Engineer: The target is a bacterial DUF86 domain-containing protein, and the binder is a nanobody. Both are numbered sequentially along the chain shown.
Target sequence: MKKDRDYIMFLEDIFESAKNIEEYTRGFSEIKFCSNEQVNDAVMRRFEIIGEATKHIPVKIKRKYPKIAWKKMAGMRNVLIHEYFGVNKDKLWKTIKEDVPDLKNKVAKILKEIDKGNKAKKLI
Starting nanobody sequence: QVQLQESGGGLVQAGGSLRLSCAVSGITLSIAIMYWYRQAPGKQRELVAIIRRDGSAGYADSAKGRFTISRDNTKNTVYLQMDNLKPEDTAVYYCNALVGNRDYWGQGTQVTVSS

Predicted complex (target, then binder):
Amino acid sequence: MKKDRDYIMFLEDIFESAKNIEEYTRGFSEIKFCSNEQVNDAVMRRFEIIGEATKHIPVKIKRKYPKIAWKKMAGMRNVLIHEYFGVNKDKLWKTIKEDVPDLKNKVAKILKEIDKGNKAKKLI
Amino acid sequence: QVQLQESGGGLVQAGGSLRLSCAVSGITLSIAIMYWYRQAPGKQRELVAIIRRDGSAGYADSAKGRFTISRDNTKNTVYLQMDNLKPEDTAVYYCNALVGNRDYWGQGTQVTVSS
Repeated sequence: MKKDRDYIMFLEDIFESAKNIEEYTRGFSEIKFCSNEQVNDAVMRRFEIIGEATKHIPVKIKRKYPKIAWKKMAGMRNVLIHEYFGVNKDKLWKTIKEDVPDLKNKVAKILKEIDKGNKAKKLI
Repeated sequence: QVQLQESGGGLVQAGGSLRLSCAVSGITLSIAIMYWYRQAPGKQRELVAIIRRDGSAGYADSAKGRFTISRDNTKNTVYLQMDNLKPEDTAVYYCNALVGNRDYWGQGTQVTVSS
């Protein structure tokens, strides 16, 4: 029986970060989000995690799940710095509302498939 | 237990320099994204600099060109070199480590820049 793989931890980081972004922004309007520095910081830190974790996902896995925008996810840490340093927060808000829920659901599906095959403990 | 200890703060005249250190224990520095934040009295904590696991760095506009973040994985320590200091740089400076979805914060070190 195969042991846990390093990339599973990174998938769990992506899922948890996406879930946290949804939690932090629940009930927010775009205007409220853009004016709340604490929530902005919390969300941007989660995008850093997603970007870093995505870089550690093997190409074989990325190829198996091509509907996930892996290149976009890997670049999210650069979005964090741009958003702090004068990039329009409108782009960040659209990513939260349009891309994050889809990412969360797709990664949750992958983790479920892996768990059935591995009898691995659930972390989420 | 993960611990972060900042040092190197103090009183300095405007135009001067300070080097802050953040000694990390309980984790290897190479697995963390490291940040420097600061908080002036009566203000929200704000990002100053980030250094990522691959060594790439980013800076807030207020720090760009004057501050340099660096890391020494053999000493498990992160640094913030602060040059050409201004009175508006007066704040408590905090080190932060982000490991997966876990945040670890230091206690902070006071930096005071006199005019």
What does the site look like?

Analyst: First, a caution: the structures and the binding verdicts here all come from computation, and none has been measured. The modelled site is a helical surface with mixed chemistry. The target offers acids (D13, E16, D41, E48, E52), bases (R45, R46, K55, R77) and greasy patches (I49, I81, Y84, F85). In the starting nanobody, D103 forms salt bridges with target R45 and R46, R52 pairs with target E48, and D54 pairs with target R77. N101 hydrogen-bonds to S17 and to the backbone of D13, and rests against E16. Among the greasy residues, I33 lies against E48 and E52, I50 against E48, L98 against I49, L47 against Y84 and A60 against F85. Y37 and N96 add hydrogen bonds around R45.

Engineer: Start with a double mutant, Y35->T in CDR1 with L98->I in CDR3. Describe the change in predicted affinity.

Analyst: Predicted affinity falls, so the running best is still the starting design. Y35 only grazes target R45 and E48, while L98 sits against target I49. The model can't place the mutant reliably, so there are no new contacts to compare. Threonine is much smaller than tyrosine, and isoleucine carries its bulk differently from leucine. Either edit could be responsible; the pair doesn't separate them.

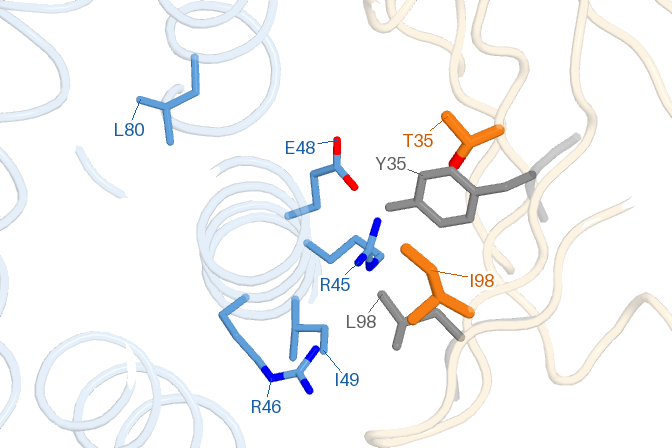
Close-up of Y35->T and L98->I with target residues R45, E48 and I49; the old side chains are gray, the new ones orange and the target's residues blue. These views use one predicted model apiece and draw its polar contacts as dashes; some don't hold up in repeat predictions, and the text doesn't count them.

Engineer: Next is D54->F in CDR2. What is the expected binding outcome?

Analyst: Probably diminished binding, and the running best doesn't change. D54 makes a salt bridge with target R77. Phenylalanine has no charge to offer that arginine, which likely accounts for some of the loss. The mutant's own pose is too uncertain to show what F54 does instead.

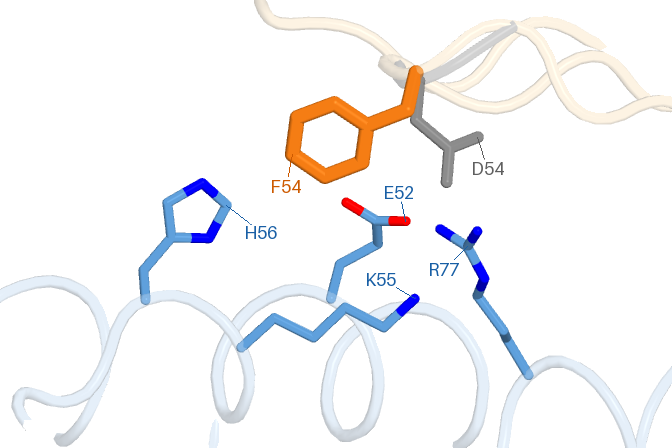
Close-up of D54->F, laid onto the earlier design's pose, with target residues K55 and R77.

Engineer: And D54->Y, which is aromatic but has a hydroxyl? Does the binder bind the target better with it?

Analyst: No, worse, according to the prediction, and the edit is dropped. The salt bridge between D54 and target R77 is again what's at stake. Tyrosine is polar at its tip but uncharged, so it can't replace that pairing. No dependable contacts are modelled for Y54, so the lost charge remains an inference.

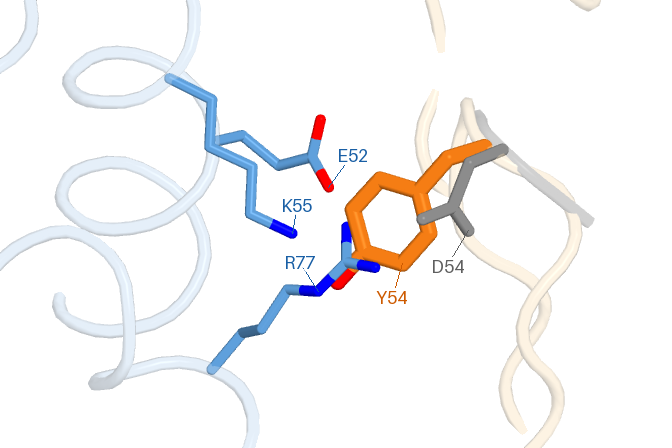
Close-up of D54->Y, laid onto the earlier design's pose, with target residues K55 and R77.

Engineer: Now two CDR3 edits together, N101->K and D103->T. Do they weaken or strengthen binding to the target?

Analyst: Weaken, by prediction; the starting design remains the running best. N101 hydrogen-bonds to target S17 and the D13 backbone, and D103 bridges to target R45 and R46. Threonine gives up the negative charge those arginines pair with, a plausible cause. Lysine might have been expected to suit nearby D13 and E16, but the mutant has no trustworthy pose, and its two edits can't be judged apart.

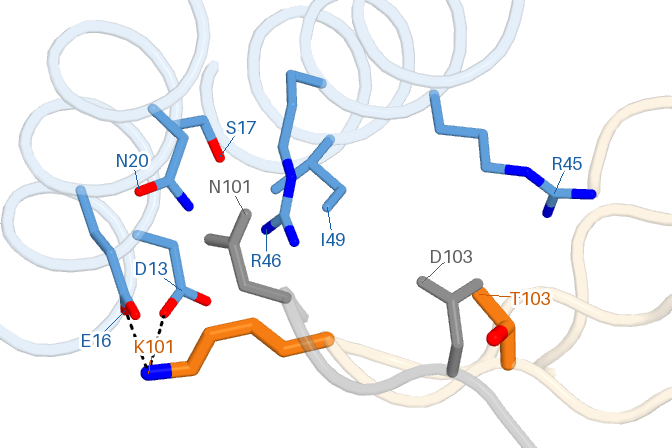
Close-up of N101->K and D103->T with target residues D13, E16, S17, R45 and R46.

Engineer: Take N101 alone, then, as N101->Y. Describe the change in predicted affinity.

Analyst: Predicted affinity falls, and N101 stays. The asparagine is small and polar, with hydrogen bonds to target S17 and the D13 backbone and contact with E16. Tyrosine is far bulkier, and probably doesn't fit in the same place. That is only an inference, since the model doesn't settle on a position for Y101.

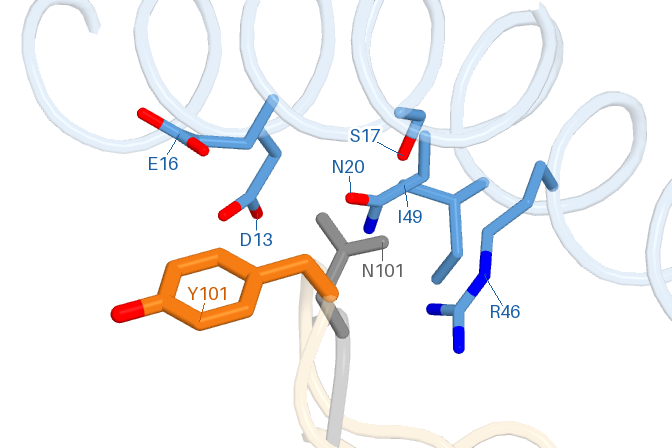
Close-up of N101->Y with target residues D13, E16 and S17.

Engineer: Another pair: I33->D in CDR1 and L98->Y in CDR3. What is the expected binding outcome?

Analyst: Probably diminished binding, so neither edit is kept. I33 lies against target E48 and E52, and L98 against target I49. An aspartate at 33 would bring a negative charge towards two glutamates, which likely hurts. Y98 may contribute to the loss too, but with both changed at once and no reliable pose, their shares are unknown.

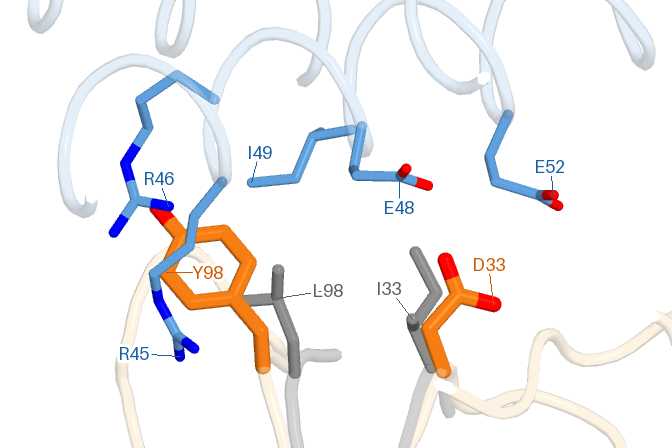
Close-up of I33->D and L98->Y, laid onto the earlier design's pose, with target residues E48, I49 and E52.

Engineer: In CDR2, R53->H. Does the binder bind the target better with this edit?

Analyst: No, about the same, the model predicts, so R53 is retained. The arginine makes only slight contact with target F10, E52 and H56. The histidine hydrogen-bonds to E52 and lies against it, yet this brings no predicted gain. One possible reason is that histidine carries less positive charge than arginine beside that glutamate, offsetting the new contact.

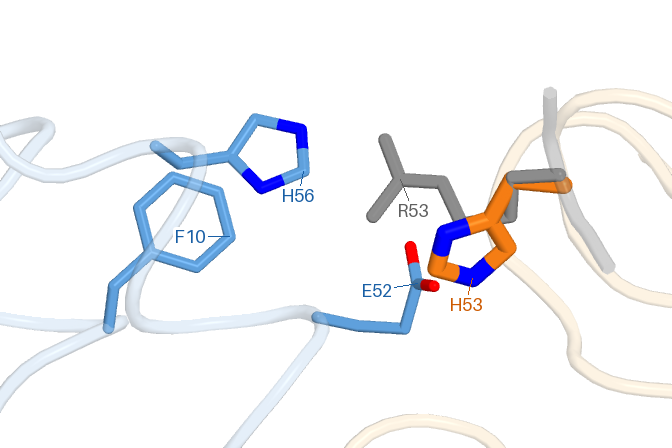
Close-up of R53->H with target residues F10, E52 and H56.

Engineer: Next, Y59->E in CDR2 together with N101->Q in CDR3. Do they weaken or strengthen binding to the target?

Analyst: Strengthen, by prediction. Both edits are carried forward, and this mutant becomes the running best. Q101 keeps everything N101 had: the hydrogen bonds to target S17 and the D13 backbone, and the contact with E16. Y59 had only brushed target F85, and E59 has no steady partner, though the binder's D61 now rests against F85. The contacts don't clearly explain the gain or say which edit earns it.

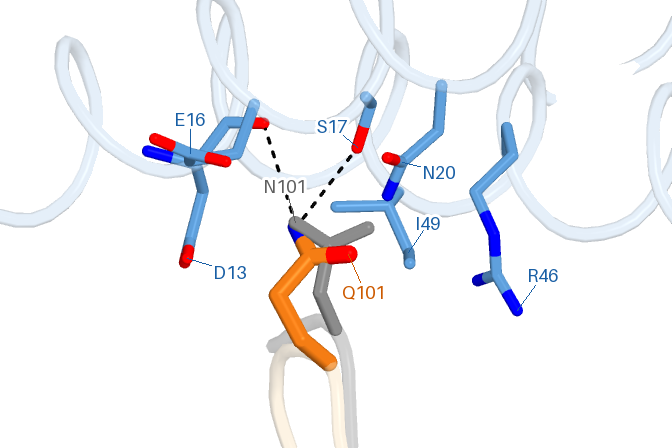
Close-up of N101->Q with target residues D13, E16 and S17.

Engineer: From there, Y35->M in CDR1, with E59->Y putting the starting tyrosine back. Describe the change in predicted affinity.

Analyst: Predicted affinity rises, and the running best now has M35, Y59 and Q101. M35 touches target R45 more lightly than Y35 did, and Y59 again just brushes F85. The gains lie elsewhere: L47 reaches target M44, R53 lies against E52, and Q101 adds a hydrogen bond to R46. Against that, R52 loses a hydrogen bond to the R77 backbone, and D61 leaves F85. The improvement may come from this wider resettling, but the two edits can't be separated.

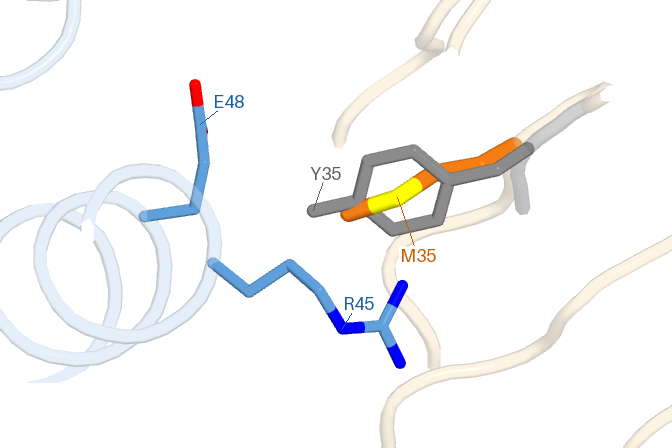
Close-up of Y35->M with target residues R45 and E48.

Engineer: Back to CDR3, with Q101->S. What is the expected binding outcome?

Analyst: Probably much diminished binding, so Q101 stays. The glutamine hydrogen-bonds to target S17, R46 and the D13 backbone, and lies against E16. Serine is polar too, but much shorter, and probably can't span the same set of partners. The mutant isn't placed dependably, so its actual contacts are unknown.

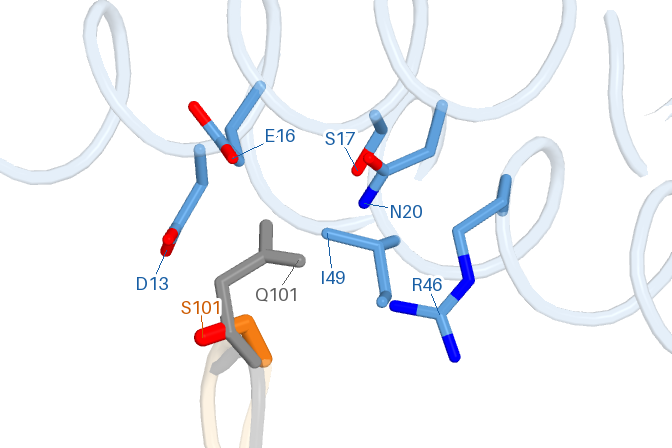
Close-up of Q101->S, laid onto the earlier design's pose, with target residues D13, E16, S17 and R46.

Engineer: Now Y59->R in CDR2 with G100->E in CDR3. Does the binder bind the target better?

Analyst: No, far worse in the prediction, and both edits are dropped. Y59 only grazes target F85, and G100 only grazes D13 and I49, so little direct contact was there to lose. A glutamate at 100 would put bulk and negative charge near target D13, a likely problem. Still, the effect of R59 can't be separated from it.

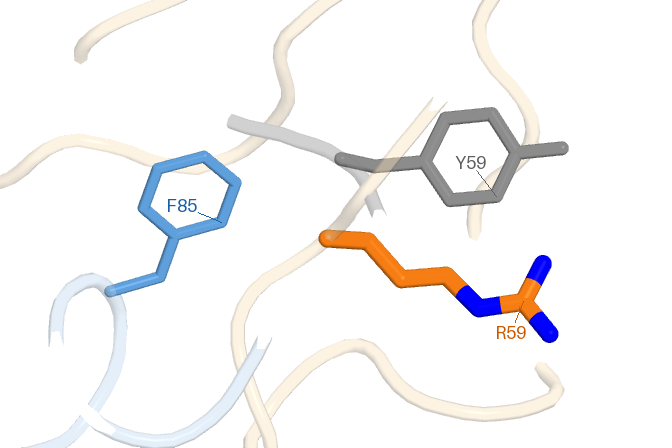
Close-up of Y59->R with target residue F85.

Engineer: A conservative one: D103->E, keeping the charge. Does it weaken or strengthen binding to the target?

Analyst: It weakens it greatly, by prediction, and D103 remains. In the running best, the aspartate makes a salt bridge with target R45. Glutamate has the same charge on a longer side chain, so length seems to matter here as well as charge. No settled pose shows where E103 would go.

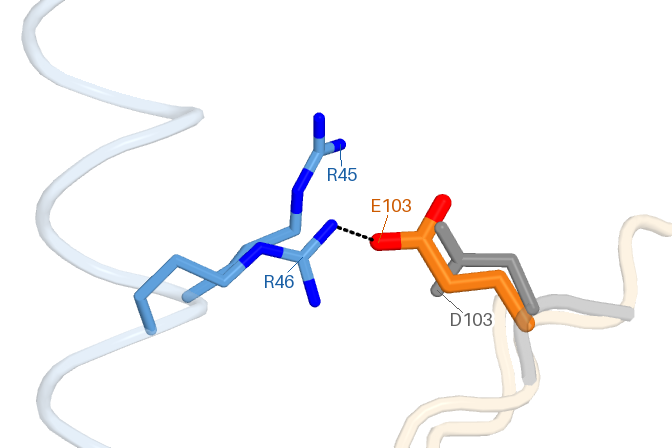
Close-up of D103->E with target residues R45 and R46.

Engineer: Another subtle one, I50->L in CDR2. Describe the change in predicted affinity.

Analyst: Predicted affinity falls sharply, so I50 is kept. The isoleucine lies against target E48; the leucine lies against target I81 instead. Both side chains are greasy and equal in size, differing only in where they branch. Shape may therefore matter, but the contacts alone don't explain so large a drop.

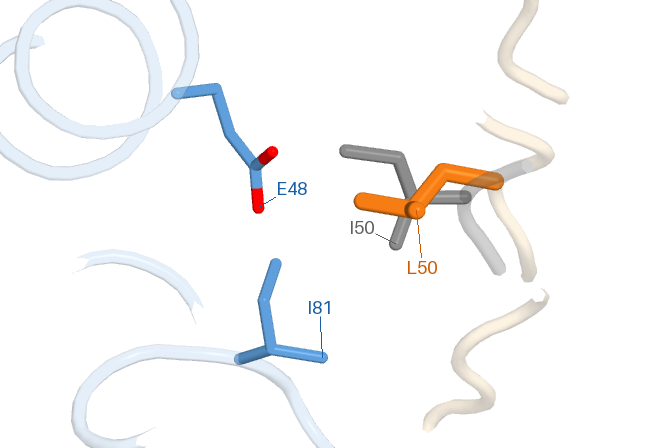
Close-up of I50->L with target residues E48 and I81.

Engineer: Next, M35->Y, which restores the starting residue, together with R52->Y in CDR2. What is the expected binding outcome?

Analyst: Probably far poorer binding, and the running best keeps M35 and R52. R52 has a salt bridge with target E48 and lies against R77, despite their like charges. Tyrosine can't supply the positive charge E48 pairs with, a likely part of the loss. M35 touches R45 only lightly, but its replacement may matter too.

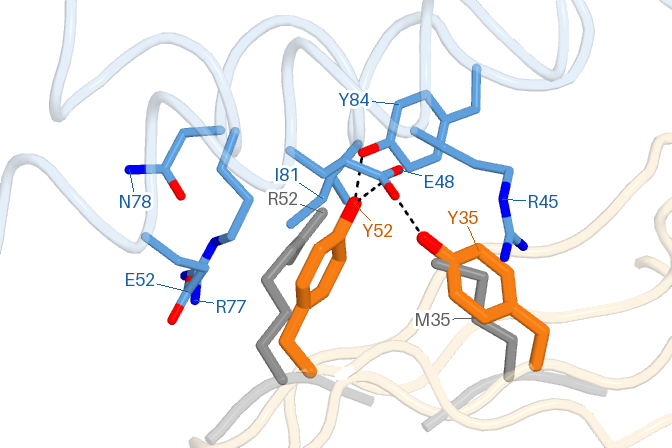
Close-up of M35->Y and R52->Y with target residues R45, E48 and R77.

Engineer: Two neighbours in CDR3: G100->V and Q101->D. Does the binder bind the target better with them?

Analyst: No, far worse, the model predicts, and neither is kept. Q101 has its hydrogen bonds to target S17, R46 and the D13 backbone, while G100 just grazes D13 and I49. D101 would be shorter and negatively charged near target D13 and E16, which probably counts against it. V100 adds bulk next door, so the blame can't be divided.

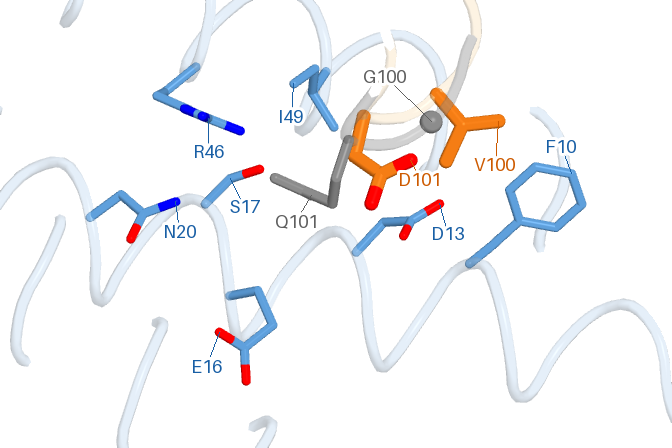
Close-up of G100->V and Q101->D with target residues D13, E16, S17 and R46.

Engineer: Two glycines now, G58->I in CDR2 and G100->N in CDR3. Do these edits weaken or strengthen binding to the target?

Analyst: They weaken it greatly, by prediction, so both glycines stay. G58 lightly touches target F85, and G100 lightly touches D13 and I49. Both edits add a side chain where there was none, and crowding at either place could be the cause. With no reliable pose, the model can't say which.

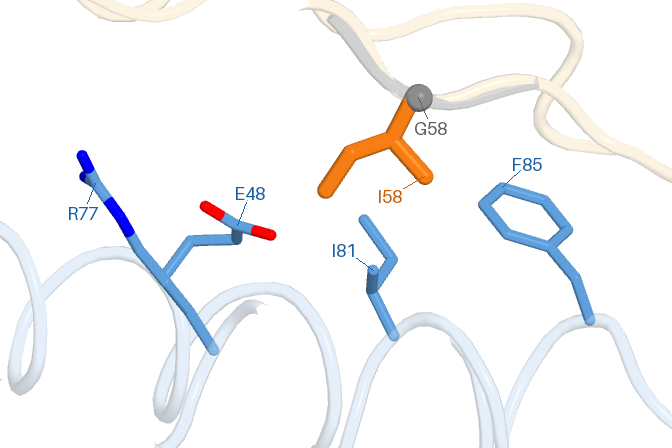
Close-up of G58->I, laid onto the earlier design's pose, with target residues I81 and F85.

Engineer: G100 by itself, then, as G100->Y. Describe the change in predicted affinity.

Analyst: Predicted affinity falls steeply, and G100 remains. The glycine makes only faint contact with target D13 and I49. Tyrosine is the largest kind of change from glycine, and there is probably no room for it. Where the ring would end up isn't resolved.

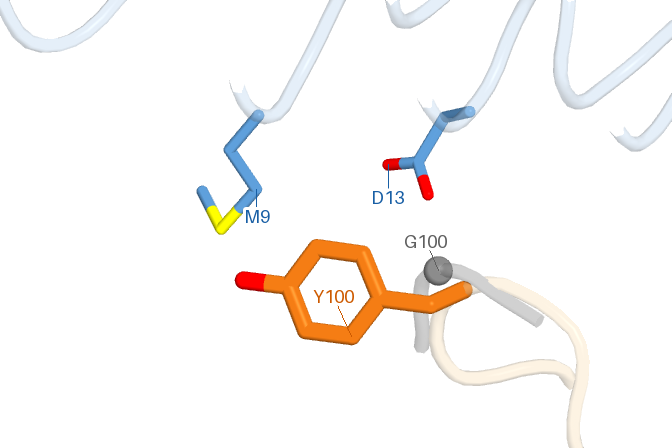
Close-up of G100->Y with target residues M9 and D13.

Engineer: And G58 by itself, as G58->N. What is the expected binding outcome?

Analyst: Probably improved binding, and N58 joins M35 and Q101 in the running best. G58 only skimmed target F85, whereas N58 lies against target I81. The added side chain likely helps by covering surface that glycine leaves open.

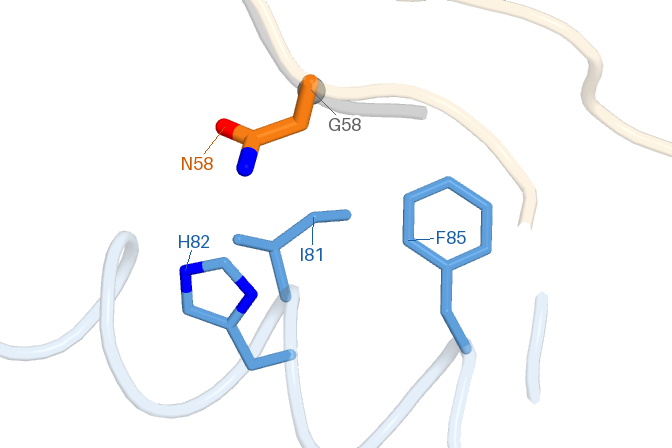
Close-up of G58->N with target residues I81, H82 and F85.

Engineer: Which design is the overall best, and how does it compare with the start?

Analyst: It's this last mutant, which differs from the start by Y35->M, G58->N and N101->Q. It is predicted to bind far better than the starting design, and its modelled interface is well defined. R53 now bridges to target E52 and hydrogen-bonds to H56, and D54 pairs with target K55 rather than R77.
Final nanobody sequence: QVQLQESGGGLVQAGGSLRLSCAVSGITLSIAIMMWYRQAPGKQRELVAIIRRDGSANYADSAKGRFTISRDNTKNTVYLQMDNLKPEDTAVYYCNALVGQRDYWGQGTQVTVSS

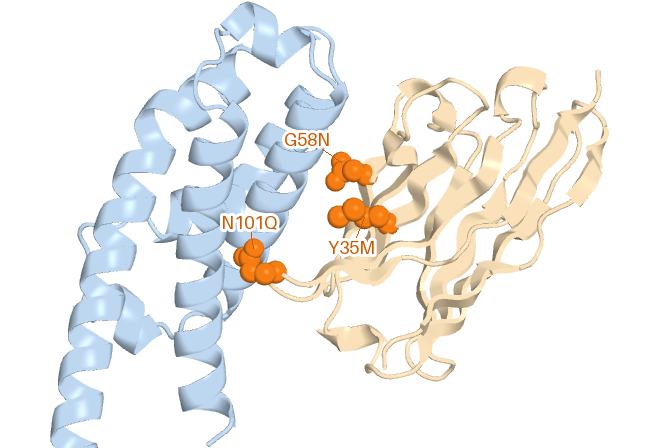
The whole final complex, with the target in pale blue, the binder in pale orange and the side chains that differ from the start as orange spheres.

Engineer: So what does this target want from a binder?

Analyst: The predictions favor matching its charges first. Position 103 wants an aspartate for target R45; even glutamate is predicted to be far worse. Position 54 wants an acid near target K55 and R77, as both aromatic replacements lose. Position 52 seems to want arginine for target E48, though its only replacement came with another edit.

Position 101 favors a side chain with an amide. Asparagine serves, and glutamine is in the best design, though it arrived alongside another edit. Tyrosine and serine lose on their own; lysine and aspartate lose in company.

Greasy residues suit positions 33, 50 and 98, against target E48, E52 and I49. Isoleucine is clearly preferred to leucine at 50, while the evidence at 33 and 98 comes only from paired edits. M35 is in the best design, but its own contribution is unproven.

Glycine looks best left at 100: tyrosine fails there alone, and every other replacement fails in a pair. Position 58 does accept asparagine, against target I81. Position 53 tolerates arginine or histidine near target E52, and position 59 gives no clear lesson.

What to avoid, then, is bulk at 100, lost or lengthened acid at 103, uncharged aromatics at 54, and the assumption that a similar side chain will do. All of this is what the model favors; whether any of these designs really binds is still unknown.